# Nanobody Mutants Against a Stress-Response A/B Barrel Domain-Containing Protein

The target is a stress-response A/B barrel domain-containing protein from an unclassified Acidobacteriota.

Target sequence: MIRHIVLFNLKPDLEAADRDWLFGQIQGLGKIASARRLAINRLLDPREGWYKERISAEYGWALTMEFDDEDGLYAYQKDPQHVTVAAEIRKRVTNIKVVDFVNVTTFAG

Starting nanobody, numbered sequentially along the chain: QVQLQESGGGLEQPGGSLRLSCATSGVISGLLATGWYRQAPGKQRELVATFATDGSTYYADFVEGRFTISRDNAKNTVYLQMNGLRPEDTAVYYCHAVYDSGDDYLGDDYWGQGTQVTVSS

The structures and binding effects described here are plausible, but all are computed predictions, not measurements.

1. Y58S with D109F, nanobody against the target: a predicted regression from the reference, which at this point was the starting nanobody. Y58, in CDR2, had packed against the target's P80 and Q81. D109, in CDR3, had paired its charge with the target's K91 and touched A87, although it also sat near the like-charged E88. Neither replacement could be placed with confidence, so the contacts do not explain the result. Serine is much smaller than tyrosine, and phenylalanine cannot form a salt bridge with K91; either loss may have mattered. The reference was unchanged.

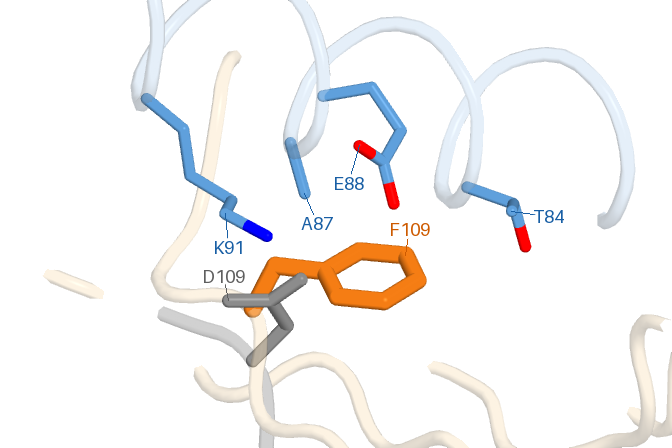
Close-up of D109F, with the old side chain in gray, the new one in orange and target residues T84, A87, E88 and K91 in blue. These views use one predicted model apiece and draw its polar contacts as dashes; a bond that most other predictions lack is treated as absent in the text.

2. With D104E and G107P, both in CDR3, binding was predicted to improve by a large margin, and this mutant became the reference. Position 104 had no steady contact with the target before or after. G107 had only grazed the target's A87 and R90, whereas P107 lay against A86 and A87. Nearby, Y105 gained packing on K97, L106 on I89 and D108 on R90. Proline probably helped by offering the alanines an apolar surface that glycine lacks, but the two mutations were not separated.

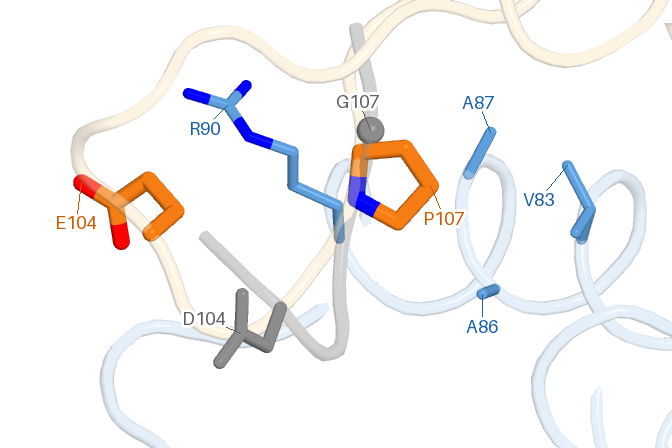
Close-up of G107P and D104E, with target residues V83, A86, A87 and R90.

3. Y105T and D108G, again in CDR3, seemed together to leave predicted affinity intact, and the reference was kept. Y105 had packed on the target's I96, K97 and V98; the smaller T105 retained only I96. D108 had formed a salt bridge with R90, while G108 merely brushed A87 and R90. E104 now packed on R90, which may have offset part of the loss. The remaining contacts do not fully explain why so little changed.

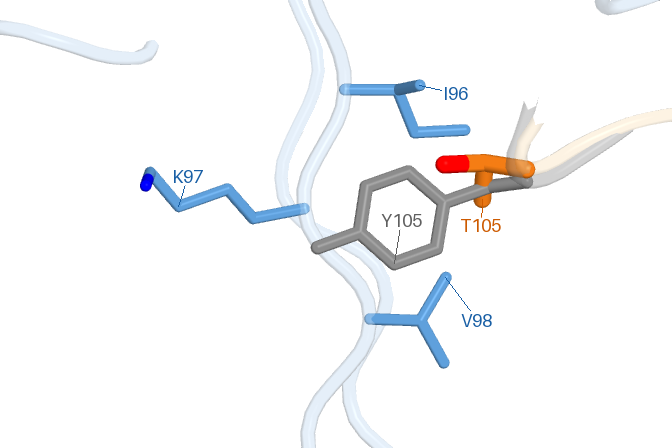
Close-up of Y105T, with target residues I96, K97 and V98.

4. The predicted effect of P107L on affinity was strongly detrimental, and the reference stayed in place. P107, in CDR3, had packed on the target's A86 and A87. L107 is also apolar, yet it could not be placed with confidence. Polarity therefore does not account for the result; leucine's larger, more flexible side chain may have suited this position less well.

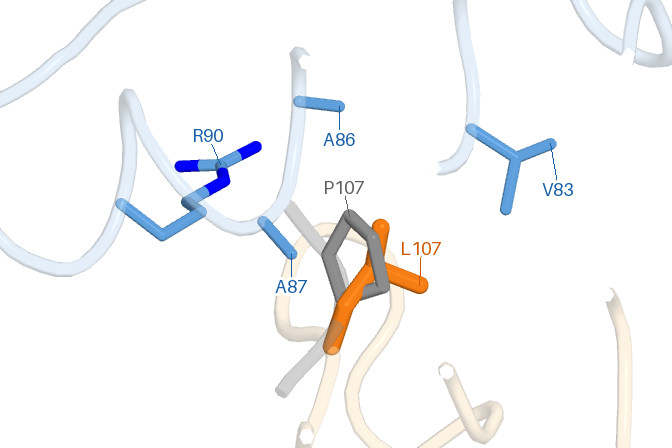
Close-up of P107L, with target residues V83, A86, A87 and R90.

5. Y105D and P107N were expected to render the nanobody far less potent than the reference at binding the target, so neither was carried forward. In CDR3, Y105 had packed on the target's I96, K97 and V98, and P107 on A86 and A87. Neither new side chain had a reliable position. Both mutations put a polar group where an apolar surface had been in use, a likely handicap, though their shares cannot be separated.

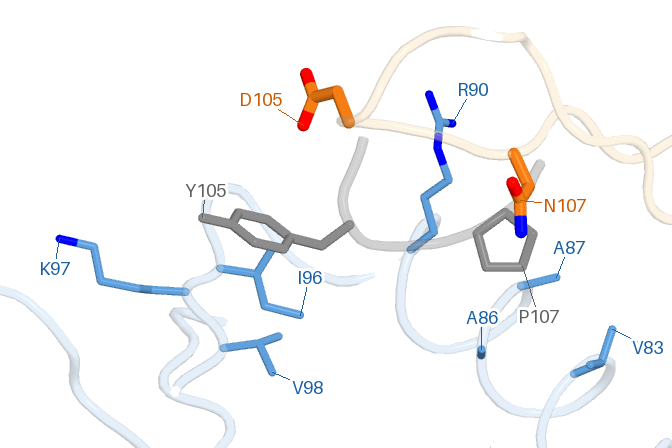
Close-up of Y105D and P107N, laid onto the earlier design's pose, with target residues V83, A86, A87, R90, I96, K97 and V98.

6. D108Y was evaluated for its effect on binding, and the computed call was favorable; the mutant became the new reference. D108, in CDR3, had held the target's R90 through a salt bridge and packing. Y108 kept the packing and replaced the salt bridge with a hydrogen bond, while the neighboring E104 took up a salt bridge with R90. Y105 gave up I96 and K97 but gained hydrogen bonds to H4 and Q77. The likely benefit was that R90 now met both an aromatic ring and a negative charge.

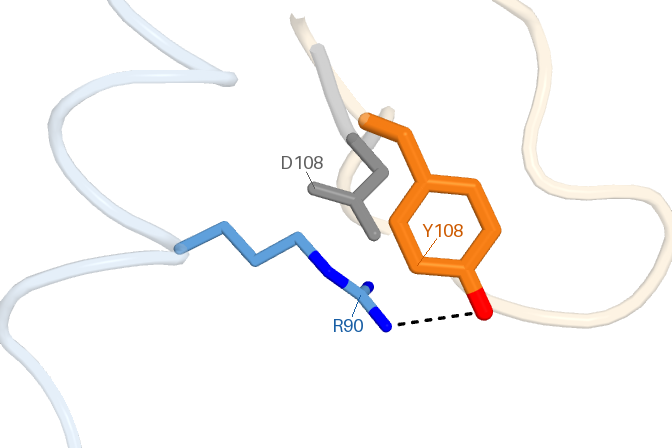
Close-up of D108Y, with target residue R90.

7. Y99F, nanobody against the target: no predicted change from the reference, which was retained. Residue 99 lies in CDR3 but had no steady contact with the target, as tyrosine or as phenylalanine. The mutation removes only a hydroxyl group, and since that group was not engaging the target, its loss probably cost little.

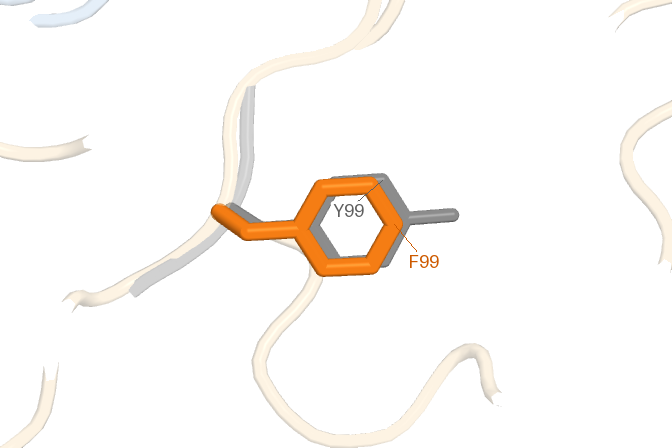
Close-up of Y99F, with no target residue near enough to be drawn.

8. With E104Y and Y108S, binding was predicted to weaken, and the reference was not replaced. In CDR3, E104 had formed a salt bridge with the target's R90; Y104 packed on R90 and I96 instead. Y108 had both packed on R90 and hydrogen-bonded to it, and S108 kept only the hydrogen bond. Y105 also lost its contacts with H4 and Q77. The pair removed a negative charge and an aromatic ring from around R90, which plausibly explains the decline, but not which mutation mattered more.

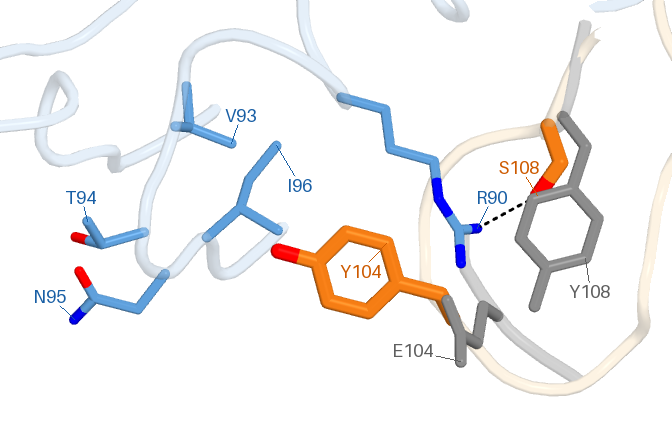
Close-up of Y108S and E104Y, with target residues R90, V93, T94, N95 and I96.

9. Y105T and L106M seemed to diminish predicted affinity severely, leaving the reference as it was. In CDR3, Y105 had hydrogen-bonded to the target's H4 and Q77 and packed on Q77 and V98. L106 had packed on A86, I89, R90 and I96, with a backbone hydrogen bond to R90. Neither replacement made steady contact, and the contacts of E104 and P107 disappeared too. Threonine's smaller size may have contributed, but methionine is apolar and similar in size to leucine, so simple chemistry does not explain the wider loss.

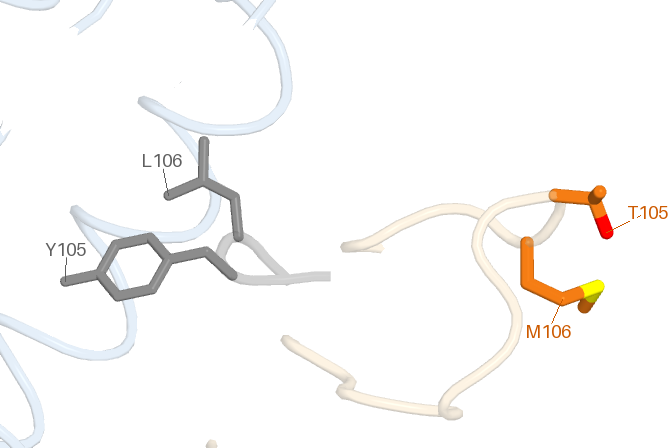
Close-up of L106M and Y105T, with the old binder laid onto the new pose and no target residue near enough to be drawn.

10. The predicted effect of D103R and D109S on affinity was beneficial, and this mutant became the reference. Both residues are in CDR3. Position 103 had no steady contact with the target before or after. D109 had paired with the target's K91 but lay close to the like-charged E88; S109 hydrogen-bonded to both. H96 gained a hydrogen bond to E88, and W111 packed on it. Relief of the repulsion at E88 is a reasonable explanation, though D103R was never tested separately.

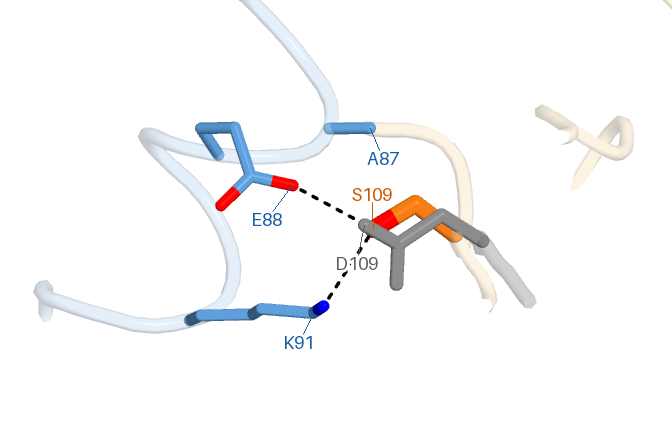
Close-up of D109S, with target residues A87, E88 and K91.

11. A52I and H96N were expected to render the nanobody far less potent than the reference at binding the target, and they were not adopted. A52, in CDR2, had packed on the target's P80, and I52 did the same. H96, in CDR3, had packed on T84 and hydrogen-bonded to E88; N96 only skimmed both. S56 lost P80, and S109 lost E88. Asparagine's smaller, non-aromatic side chain may have cost the T84 contact, but isoleucine's added bulk cannot be excluded.

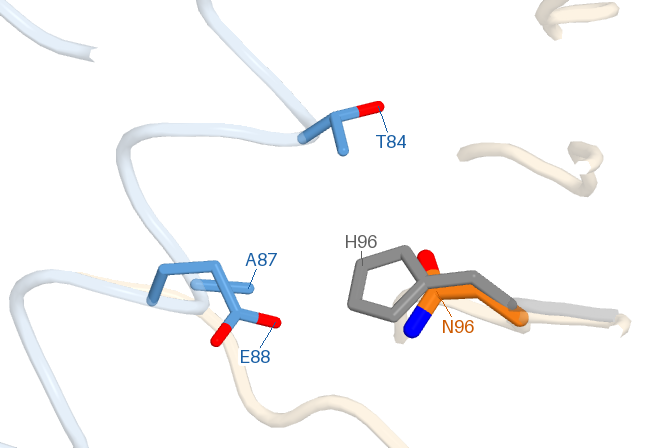
Close-up of H96N, with target residues T84, A87 and E88.

12. S56F and Y58S were evaluated for their effect on binding, and the predicted call was unfavorable; the reference stood. Both positions are in CDR2. S56 had packed on the target's P80, as F56 still did. Y58 had packed on P80 and Q81, but S58 had no steady contact. T50 also lost P80, while Y37 and L47 lost T84. The new phenylalanine apparently did not compensate for the missing tyrosine, perhaps because serine is too small to reach the same surface.

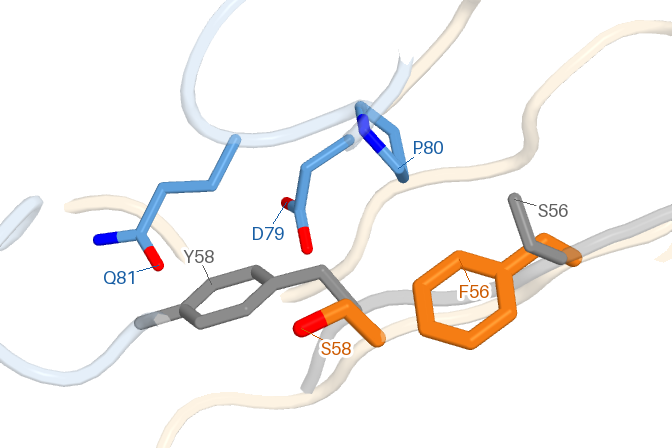
Close-up of Y58S and S56F, with target residues D79, P80 and Q81.

13. L106R, nanobody against the target: a predicted regression from the reference, which was kept. L106, in CDR3, had packed on the target's A86, I89, R90 and I96 and formed a backbone hydrogen bond to R90. R106 made no steady contact, and the links from E104 to R90 and from Y105 to H4 and Q77 were lost. A positive charge is a poor match for a largely apolar patch beside another arginine, which probably contributed.

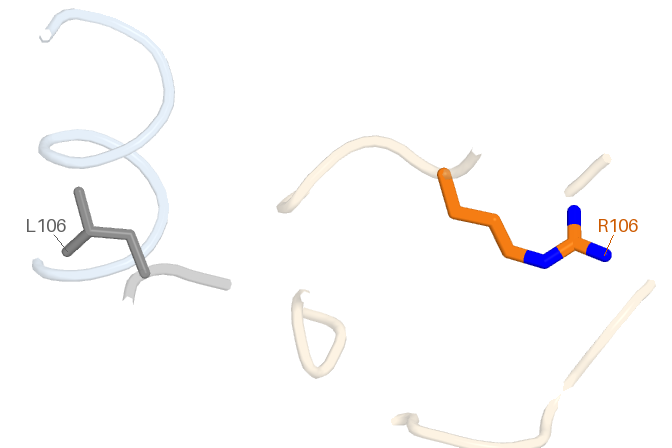
Close-up of L106R, with the old binder laid onto the new pose and no target residue near enough to be drawn.

14. With L106I, binding was predicted to weaken greatly, and the reference remained. The same CDR3 leucine contacts with A86, I89, R90 and I96 vanished, as did the salt bridge from E104 and the hydrogen bonds from Y105. Isoleucine is as apolar as leucine and about the same size, so neither property explains the result. The position may be sensitive to side-chain shape.

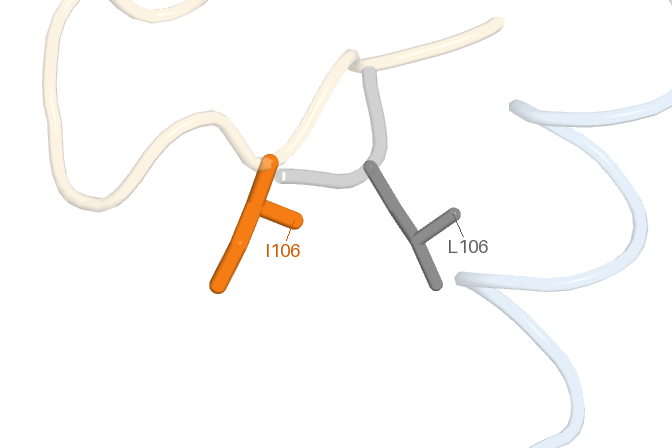
Close-up of L106I, with the old binder laid onto the new pose and no target residue near enough to be drawn.

15. T57V and P107M seemed to diminish predicted affinity severely, and the reference was retained. Residue 57, in CDR2, made only marginal contact with the target's P80 before and after. In CDR3, M107 kept P107's packing on A86 and A87 and added R90. Even so, E104 lost its salt bridge with R90, and Y105 its hydrogen bonds to H4 and Q77. Local packing therefore does not explain the decline; the larger methionine may have disturbed its neighbors.

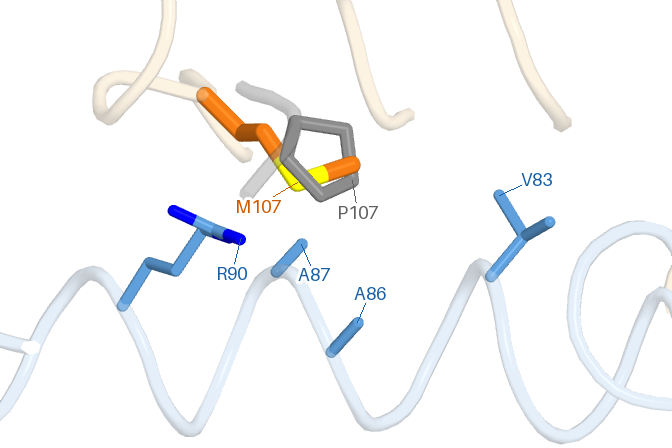
Close-up of P107M, with target residues V83, A86, A87 and R90.

16. The predicted effect of Y58P and Y105F on affinity was strongly detrimental, so the reference did not change. Y58, in CDR2, had packed on the target's P80 and Q81; P58 made no steady contact. Y105, in CDR3, had hydrogen-bonded to H4 and Q77, whereas F105 only packed on V98. Phenylalanine lacks the hydroxyl needed for those hydrogen bonds, a probable cost, but the loss at position 58 is equally plausible.

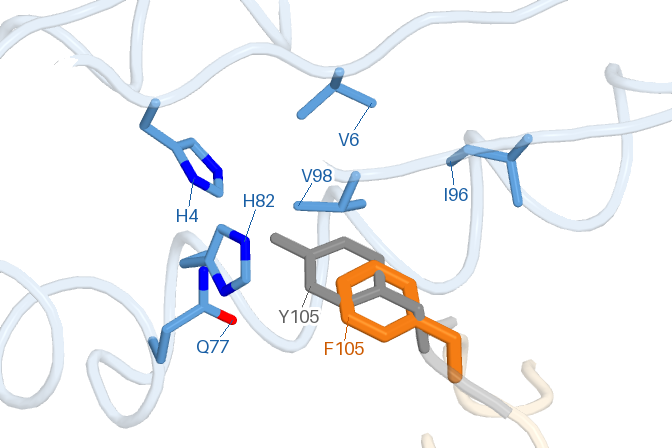
Close-up of Y105F, tested with Y58P, with target residues H4, V6, Q77, H82, I96 and V98.

17. Y105F and S109Q were expected to render the nanobody far less potent than the reference at binding the target, and the reference was kept. Both are in CDR3. F105 again packed on V98 without the hydrogen bonds to H4 and Q77. S109 had hydrogen-bonded to E88 and K91; the longer Q109 kept E88, lost K91 and packed on A87. H96 also lost E88. The missing tyrosine hydroxyl may again have counted, but the effect of S109Q was not isolated.

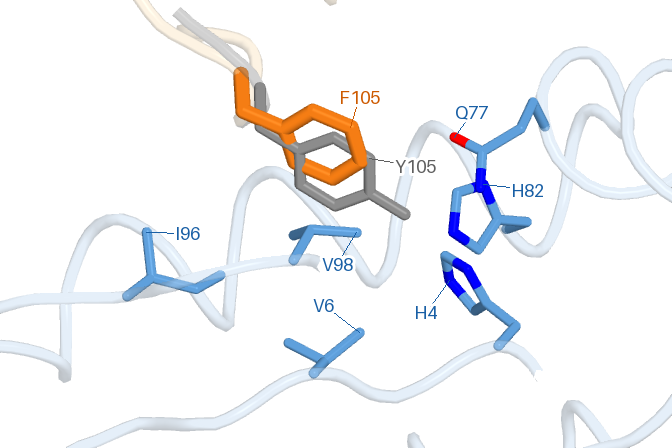
Close-up of Y105F, tested with S109Q, with target residues H4, V6, Q77, H82, I96 and V98.

18. T50F and A52F were evaluated for their effect on binding, and the predicted call was strongly unfavorable; the reference was not replaced. Both are in CDR2. T50 had packed on the target's P80 and hydrogen-bonded to T84; F50 only packed on T84. A52 had packed on P80, and F52 packed on P80 and V83. Y37 and L47 lost T84, and S56 lost P80. Two bulky rings probably crowded a surface suited to smaller side chains.

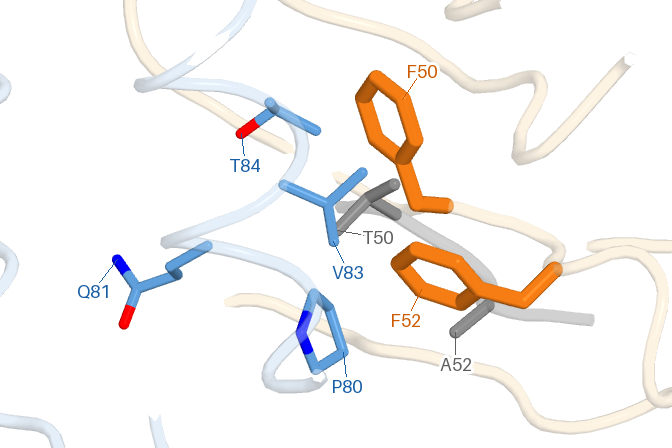
Close-up of T50F and A52F, with target residues P80, Q81, V83 and T84.

The best design overall was the mutant from trial 10, predicted to bind far better than the starting nanobody. It carries D103R, D104E, G107P, D108Y and D109S.

Final nanobody sequence: QVQLQESGGGLEQPGGSLRLSCATSGVISGLLATGWYRQAPGKQRELVATFATDGSTYYADFVEGRFTISRDNAKNTVYLQMNGLRPEDTAVYYCHAVYDSGREYLPYSYWGQGTQVTVSS

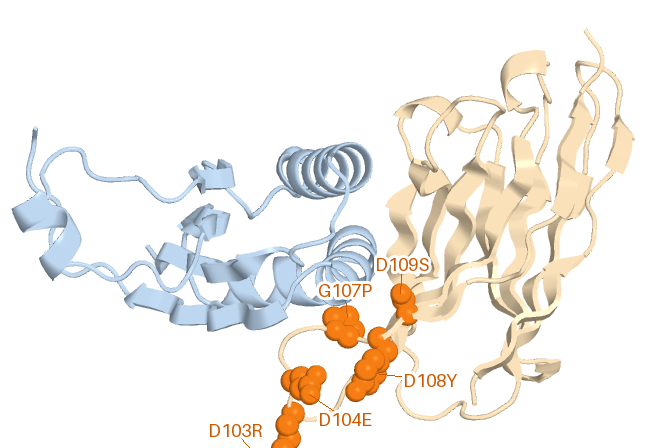
The whole final complex, with the target in pale blue, the nanobody in pale orange and the side chains that differ from the start as orange spheres.

## What this target wants from a binder

The predictions favor a CDR3 that covers the target's A86, A87, I89, R90 and I96. Position 106 should stay leucine: arginine and isoleucine each failed alone, and methionine failed alongside Y105T. Proline is favored at 107, where leucine failed alone and asparagine and methionine failed in pairs.

Around R90, the predictions favor an aromatic residue at 108 and, with less certainty, a negative charge at 104. Tyrosine looks best at 105, where it can reach H4 and Q77, although threonine was tolerated in an earlier reference. At 109, a small polar residue seems to suit the neighboring E88 and K91 better than an acid, and H96 appears worth keeping.

In CDR2, the P80 surface seems to want tyrosine at 58 and small side chains at 50 and 52, though these positions were tested only in combinations. What to avoid is extra bulk in CDR2, polar replacements in the apolar part of CDR3, and the assumption that a similar side chain, or a preserved local contact, will preserve binding.